User: A tryptophan in one of the target's helices marks this binding site. The target is a DUF4440 domain-containing protein from Paenibacillus, and the binder is a 69-residue minibinder.

Target sequence: MVADERDIVAYFYQSLNNGDYVTAYSLLGSEWQSGISYEDFRAGYLNTGYIMLGSPTLEEEDDGALVSVDITAEERRKSDTVYQGYRMSYTVGYENGEIKILHGKGKKI

Starting binder: MIKEKIEEVVEEAEDFLDEVEEDEEFSGISYLSLISGLISLANIDDISDEDKEKYKNLIKRFLEIAKKQ

The two are predicted to dock like this:
């Protein structure tokens, strides 16, 4: 059971960490899904290992919520594995009564 | 303000493609974040046909480069 918008973002990353890309993709809003298929979405994580999640923060907005979280991702490269930090922002809102991740933005830190 | 954000998304997307073409790094997290921005741009209501085609072409390049990984 998801309690608030931060829980959806955490569930998204938990699903990725469990290899459950079907669940992760299902949390994306319809506009996002219209531009990237499930197969292409999954392929984007092929070289991503475990993702460590920091403490998410929530800022309510007029038409949704902004969830910010710092993550550290294990990323497999051609010659080595690195650990890359990101500052992520997600817009979370509702579609047909279901909570969804509508948009994501990230910056390397 | 909105125009500046569009230019930033496009520039970051092009930089990502250049970096991957140089064969040094493919970050799935950066990939998904940037393609999210491009999809949003391609779905702007008042977008010109020229700009829409530009963003769709960038999305296509993103999808192609990810398949090579």
């Amino acid at each position: 059971m998801v309690a608030d918008e931060r829980d959806i973002v955490a569930y998204f990353y938990q699903s990725l960490n469990n290899g459950d890309y079907v669940t992760a993709y299902s949390l994306l809003g319809s506009e996002w899904q219209s531009g990237i298929s499930y197969e292409d979405f999954r392929a984007g994580y092929l070289n991503t290992g475990y993702i460590m999640l920091g403490s998410p923060t929530l800022e309510e907005e007029d038409d949704g919520a902004l969830v910010s979280v710092d993550i550290t991702a294990e990323e497999r490269r051609k010659s080595d594995t690195v650990y890359q930090g990101y500052r992520m922002s997600y817009t979370v809102g509702y579609e047909n009564g279901e909570i969804k991740i509508l948009h994501g933005k990230g910056k390397k830190i | 303000m909105i125009k500046e954000k569009i230019e930033e998304v496009v520039e970051e997307a092009e930089d990502f493609l250049d970096e991957v073409e140089e064969d040094e790094e493919f970050s799935g997290i950066s990939y998904l974040s940037l393609i999210s921005g491009l999809i949003s741009l391609a779905n702007i209501d008042d977008i010109s046909d020229e700009d829409k085609e530009k963003y769709k072409n960038l999305i296509k390049r993103f999808l192609e480069i990810a398949k090579k990984q």

How do they fit together?

Model: All structures and effects on binding here are predictions, not measurements, and may be mistaken. The binder's second helix lies against target Trp32, between the target's helices and strands. Each round tests a binder mutation against the baseline, the best design so far.

User: The first round is Gly28Glu. This glycine, in the second helix, only grazes target Gly44 and Thr48. What happens?

Model: The modelled interface deteriorates. The glutamate hydrogen-bonds along target Leu46, Asn47 and Thr48, but binder Ser27 loses its bond to target Glu75, and binder Ile29 and Leu32 lose some packing. Making room for a side chain probably displaces the neighbours.

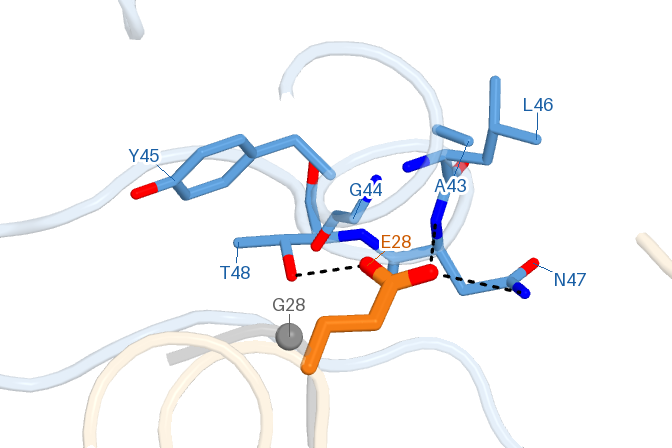
Gly28Glu beside target Gly44 to Thr48, with the old side chain gray, the new one orange and target residues blue. Throughout, dashed lines are the polar contacts of just the one model drawn; some don't hold up in repeat predictions, and the text doesn't count them.

User: What about Lys67Arg, in the third helix, where the lysine just reaches target Asp40?

Model: It is predicted to strengthen binding and becomes the baseline. The arginine forms a salt bridge with Asp40, probably because its broad guanidinium group meets the carboxylate more easily.

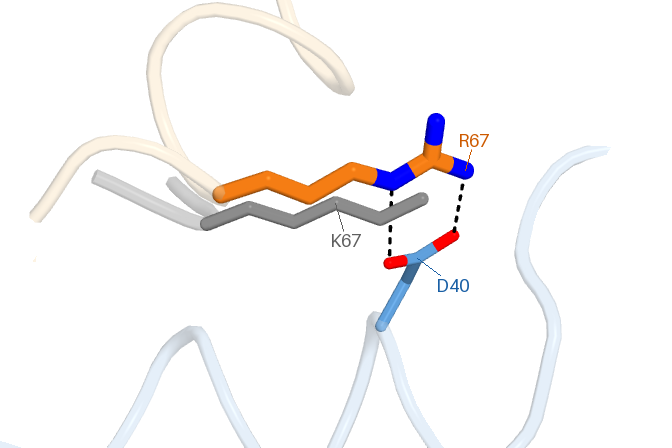
Lys67Arg with target Asp40.

User: And Gly28Phe, at that glycine skimming target Gly44 and Thr48?

Model: Binding is predicted to weaken. The ring rests against target Ile36, Phe41, Gly44 and Tyr45, while binder Tyr31 loses its contacts with Ile36 and Gly44. Both replacements disturb their neighbours, suggesting little spare room here.

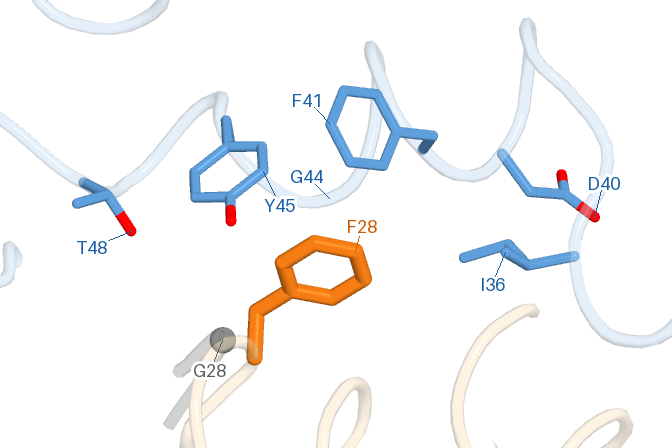
Gly28Phe among target Ile36, Phe41, Gly44 and Tyr45.

User: Next is Glu25Leu. This loop glutamate lies against target Arg77 and Lys78 and hydrogen-bonds to the Lys78 backbone.

Model: The modelled interface deteriorates sharply. Leucine still touches Arg77, but the Lys78 contacts disappear. Two basic residues probably suit an acidic partner much better than a hydrocarbon.

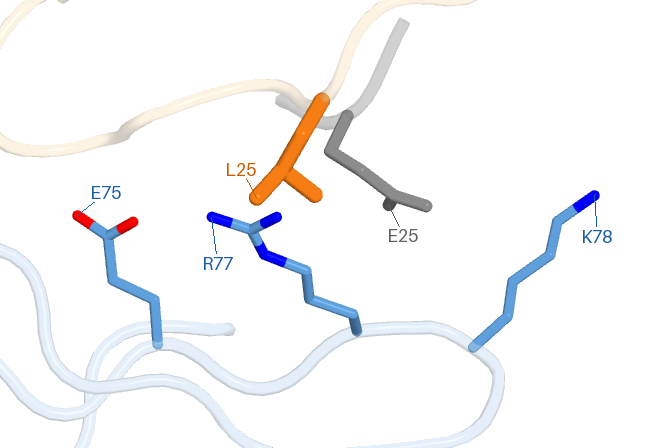
Glu25Leu near target Arg77 and Lys78.

User: Binder Asn43 sits against target Glu31. How does Asn43Tyr do?

Model: It is predicted to weaken binding greatly. The tyrosine keeps the Glu31 contact and adds a hydrogen bond to target Ser34, so the contacts don't explain the loss. This spot may prefer a compact side chain.

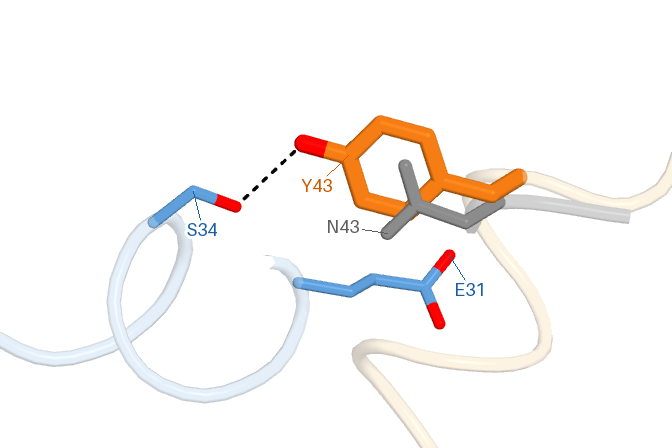
Asn43Tyr with target Glu31 and Ser34.

User: Glu8Arg reverses a charge in the first helix, where the glutamate brushes target Lys105 and Lys107. Does that matter?

Model: The modelled interface is essentially unchanged, and the baseline stays. The arginine makes no lasting contact with the target. The glutamate's light touch apparently contributes little in this design.

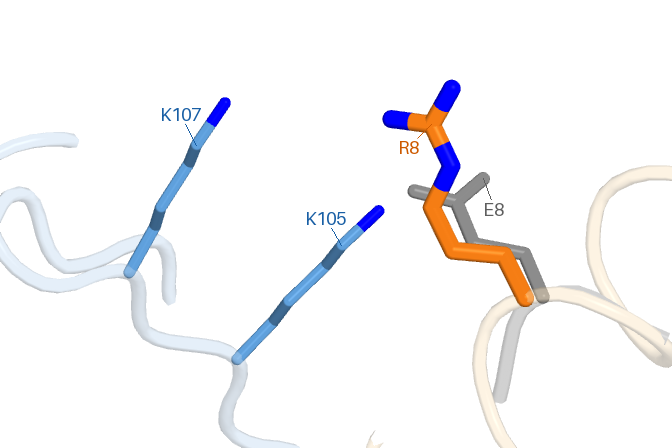
Glu8Arg near target Lys105 and Lys107.

User: What of Ser33Pro? The serine touches target Lys105 and hydrogen-bonds to the backbone of Gly106.

Model: Predicted binding weakens severely. Proline lies along target Gly104 to Gly106 without that bond, and although some contacts appear elsewhere, binder Ser27 loses its bond to target Tyr86. Proline cannot donate a hydrogen bond and may also distort this central helix.

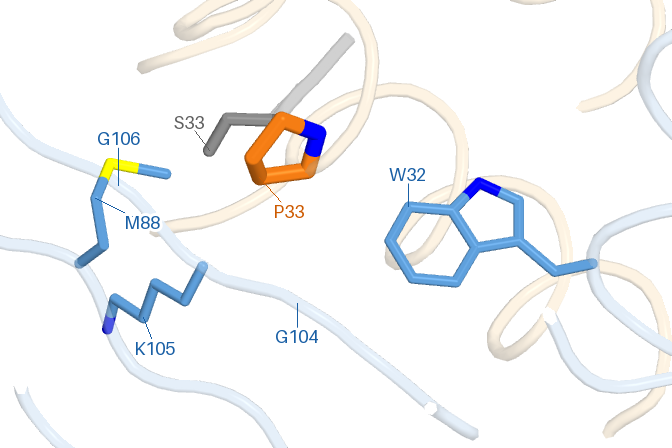
Ser33Pro beside target Gly104, Lys105 and Gly106.

User: Then Ile59Leu, at a third-helix residue that has only faint contact with target Gly35?

Model: The modelled interface deteriorates. Leucine is just as marginal a contact, but binder Tyr31 comes away from target Ile36. The different branching may shift how the binder's helices fit together.

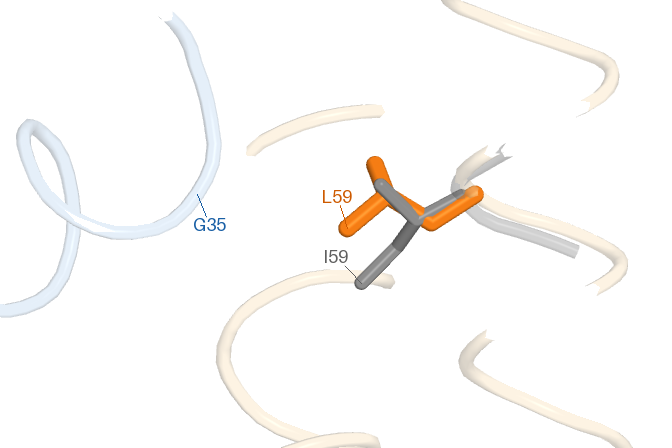
Ile59Leu near target Gly35.

User: Binder Ile29 nestles against target Ile71, Tyr86 and Met88. What does Ile29Glu do?

Model: It is predicted to weaken binding drastically, and the binder no longer has a reliable placement. Those strand residues form a hydrophobic patch, where a carboxylate would probably give up its water with little in return.

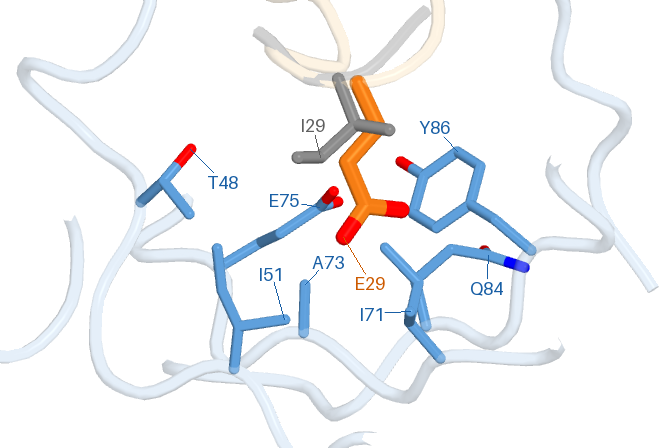
Ile29Glu, laid onto the earlier design's pose, near target Ile51, Ile71, Ala73 and Tyr86.

User: And Glu12Trp, in the first helix, where the glutamate lightly touches target Lys107?

Model: The modelled interface deteriorates badly, with no trustworthy arrangement of the two proteins. So faint a contact hardly explains this. A bulky ring may fit poorly beside the target's lysines, where an acid offers complementary charge.

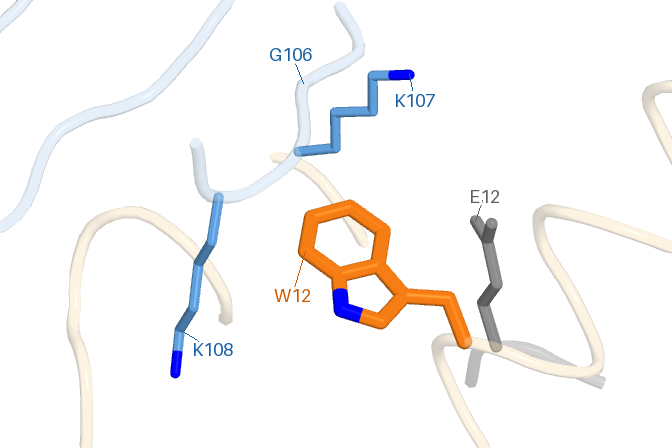
Glu12Trp near target Gly106, Lys107 and Lys108.

User: Phe26Tyr adds a hydroxyl to a loop residue that skims target Gly44. What follows?

Model: The prediction is weaker binding. The tyrosine only brushes target Ala43, Gly44 and Arg77, and binder Leu32 loses touch with Gly44. The hydroxyl finds no bonding partner on the target and may nudge the loop.

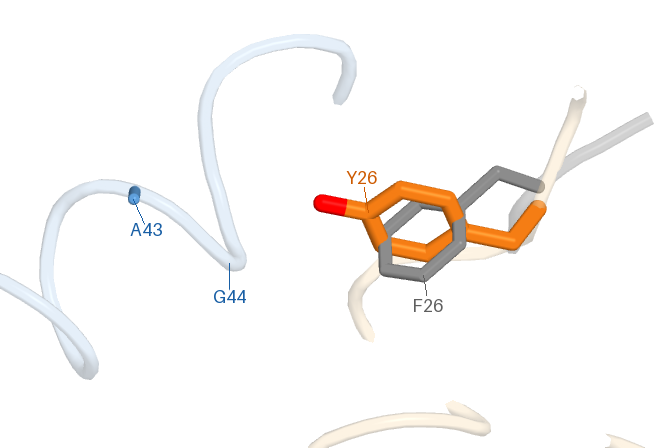
Phe26Tyr near target Ala43 and Gly44.

User: Now Asn43Glu, at the asparagine resting on target Glu31?

Model: The modelled interface deteriorates, though less than with tyrosine. The Glu31 contact remains, and binder Ser40 gains a hydrogen bond to that residue. An acid beside an acid may be unfavorable, and both replacements are larger than asparagine.

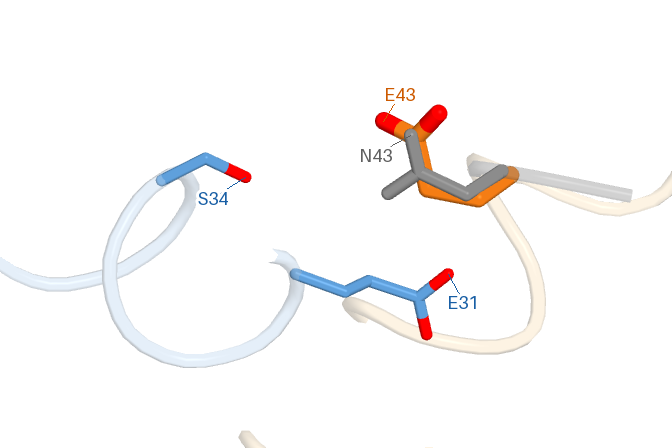
Asn43Glu with target Glu31 and Ser34.

User: Binder Leu63, in the third helix, covers target Ile36 and Asp40. How about Leu63Glu?

Model: That is predicted to weaken binding. The glutamate loses the Ile36 contact and brings its negative charge close to Asp40. It probably trades useful hydrophobic contact for repulsion.

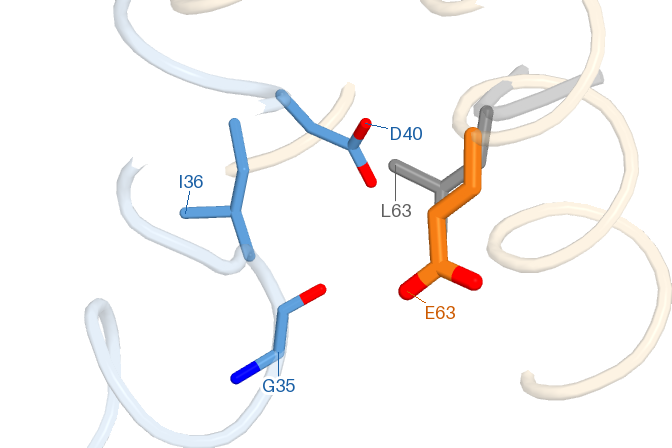
Leu63Glu with target Gly35, Ile36 and Asp40.

User: What about Lys5Glu? This first-helix lysine has no consistent contact with the target.

Model: The modelled interface improves, so the mutation joins Lys67Arg in the baseline. The glutamate makes no lasting contact either, and binder Ser33 even loses its bond to target Gly106. The contacts don't account for the gain, though a longer-range effect of charge is possible.

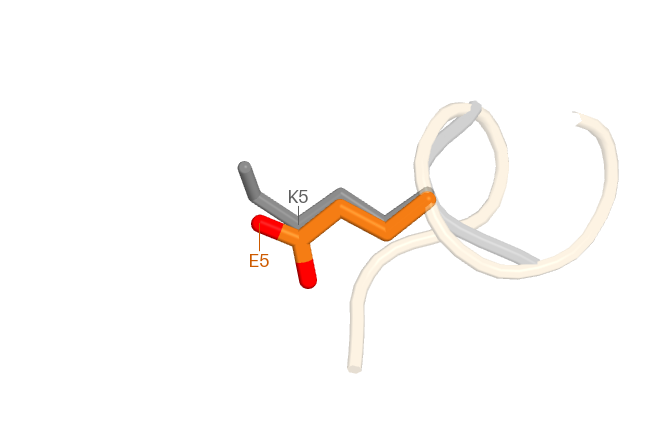
Lys5Glu, with no target residue close enough to draw.

User: Asp23Trp changes the end of the first helix, where the aspartate grazes target Lys78. How does it fare?

Model: Binding is predicted to weaken. The tryptophan finds no stable contact, although binder Glu8 gains a salt bridge with target Lys107. Replacing an acid near Lys78 with a large, unpartnered ring may be the cost.

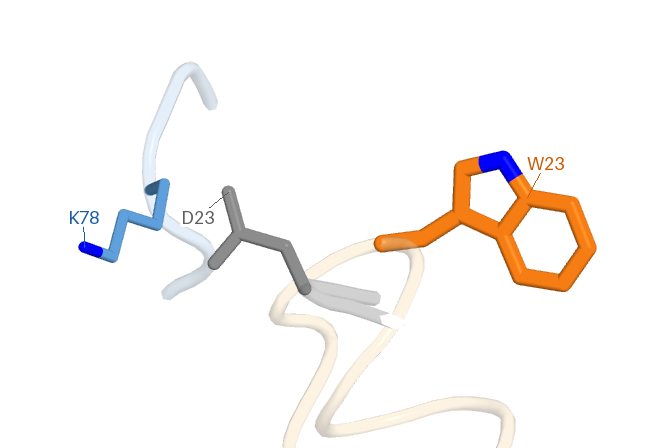
Asp23Trp near target Lys78.

User: What does Glu25Leu do on this newer baseline? The glutamate still touches target Arg77 and Lys78 and bonds to the latter's backbone.

Model: Again the modelled interface deteriorates sharply. Leucine now only brushes Arg77. The same result on two baselines supports the idea that this basic loop needs a polar, preferably acidic, partner.

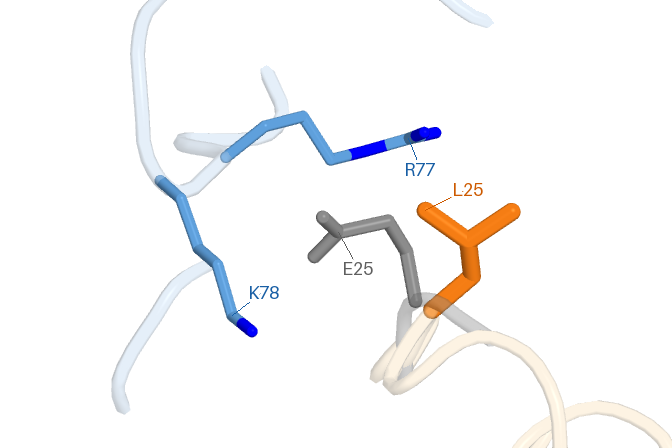
Glu25Leu beside target Arg77 and Lys78.

User: Binder Leu32 sits against target Phe41 and Tyr45. What happens with Leu32Met?

Model: It is predicted to strengthen binding and is carried forward. Methionine keeps both aromatic contacts and also reaches target Ile36. Binder Glu12 gains a salt bridge with target Lys107, and binder Ser33 recovers its bond to target Gly106. The flexible, unbranched side chain probably fills this hydrophobic space better and lets the helix settle.

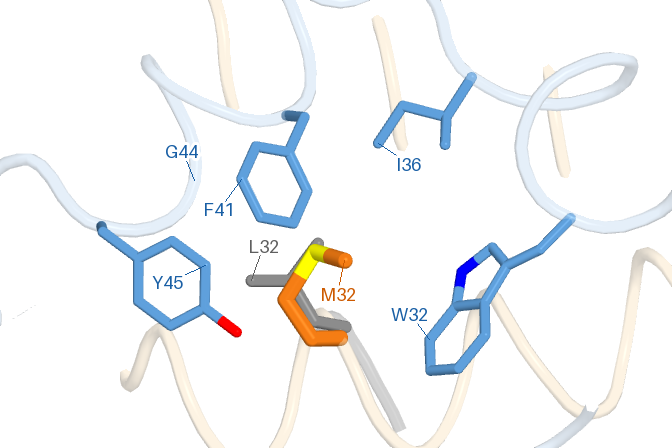
Leu32Met among target Trp32, Ile36, Phe41 and Tyr45.

User: And Leu34Thr, at a second-helix leucine with no regular target contact?

Model: The modelled interface deteriorates. Threonine makes no lasting contact either, yet binder Glu12, Ser33 and Ser36 lose their bonds to target Lys107, Gly106 and His103, respectively. Leucine favors a helix more than threonine does and may support these residues from within the binder.

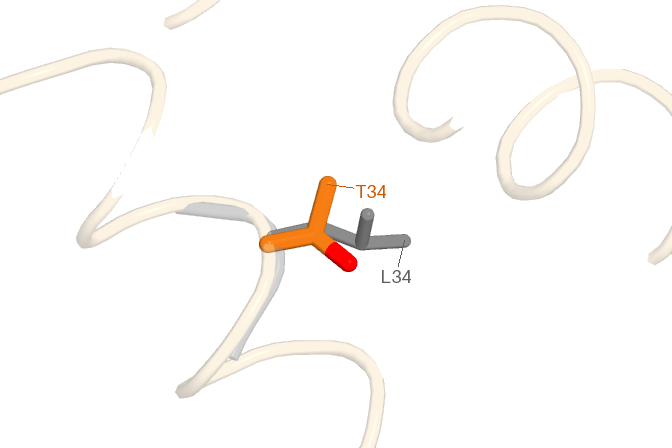
Leu34Thr, with no target residue near enough to show.

User: Binder Ser27, in the loop, hydrogen-bonds to target Glu75 and Tyr86. What about Ser27Asn?

Model: Predicted binding weakens. Asparagine keeps the Tyr86 bond but loses Glu75, and binder Glu12 loses its salt bridge with target Lys107. Serine's short hydroxyl probably fits between the two partners better than a longer amide.

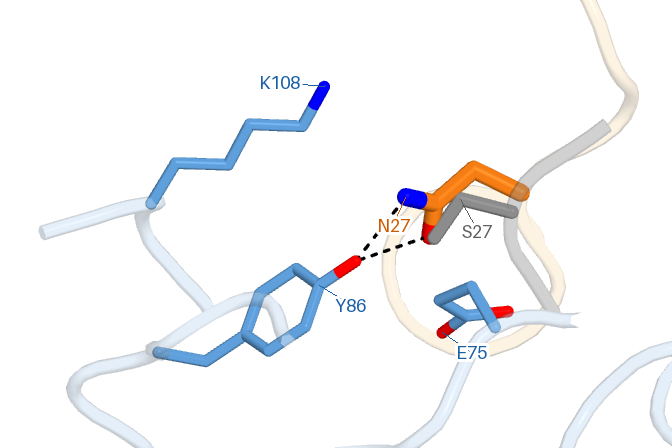
Ser27Asn with target Glu75 and Tyr86.

User: Which design comes out best overall?

Model: The one carrying Lys5Glu/Leu32Met/Lys67Arg. Its modelled interface is greatly improved over the start and is predicted with confidence.

Final binder: MIKEEIEEVVEEAEDFLDEVEEDEEFSGISYMSLISGLISLANIDDISDEDKEKYKNLIKRFLEIARKQ

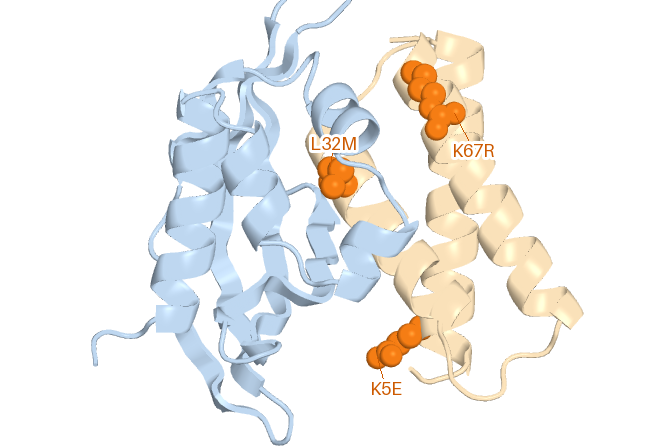
The final complex, with the target pale blue, the binder pale orange and side chains that differ from the start as orange spheres.

User: So what does this target want from a binder?

Model: The predictions favor a helix with a hydrophobic face. Binder Ile29 covers target Ile71, Ala73, Tyr86 and Met88, while a flexible Met32 meets target Ile36, Phe41 and Tyr45. Binder Leu63 also covers Ile36, and binder Ile39 lies against target Trp32, though Ile39 is untested.

Around this core, they favor small polar side chains: binder Ser27 for target Glu75 and Tyr86, Ser33 for the target's Gly106 backbone, the untested Ser36 for target His103, and Asn43 beside target Glu31. At the edges they favor complementary charges, with binder Glu25 at target Arg77, Glu12 near target Lys107 and Arg67 at target Asp40. Glutamate is also preferred at binder position 5, for unclear reasons.

In the binder, the predictions argue against bulk at Gly28 or Asn43, proline at Ser33, acids at Ile29 or Leu63, and hydrophobic replacements for Glu12, Asp23 or Glu25. They also favor keeping Leu34 and Ile59, which may hold the binder in shape. A mutation's new contacts are worth weighing against those its neighbours lose.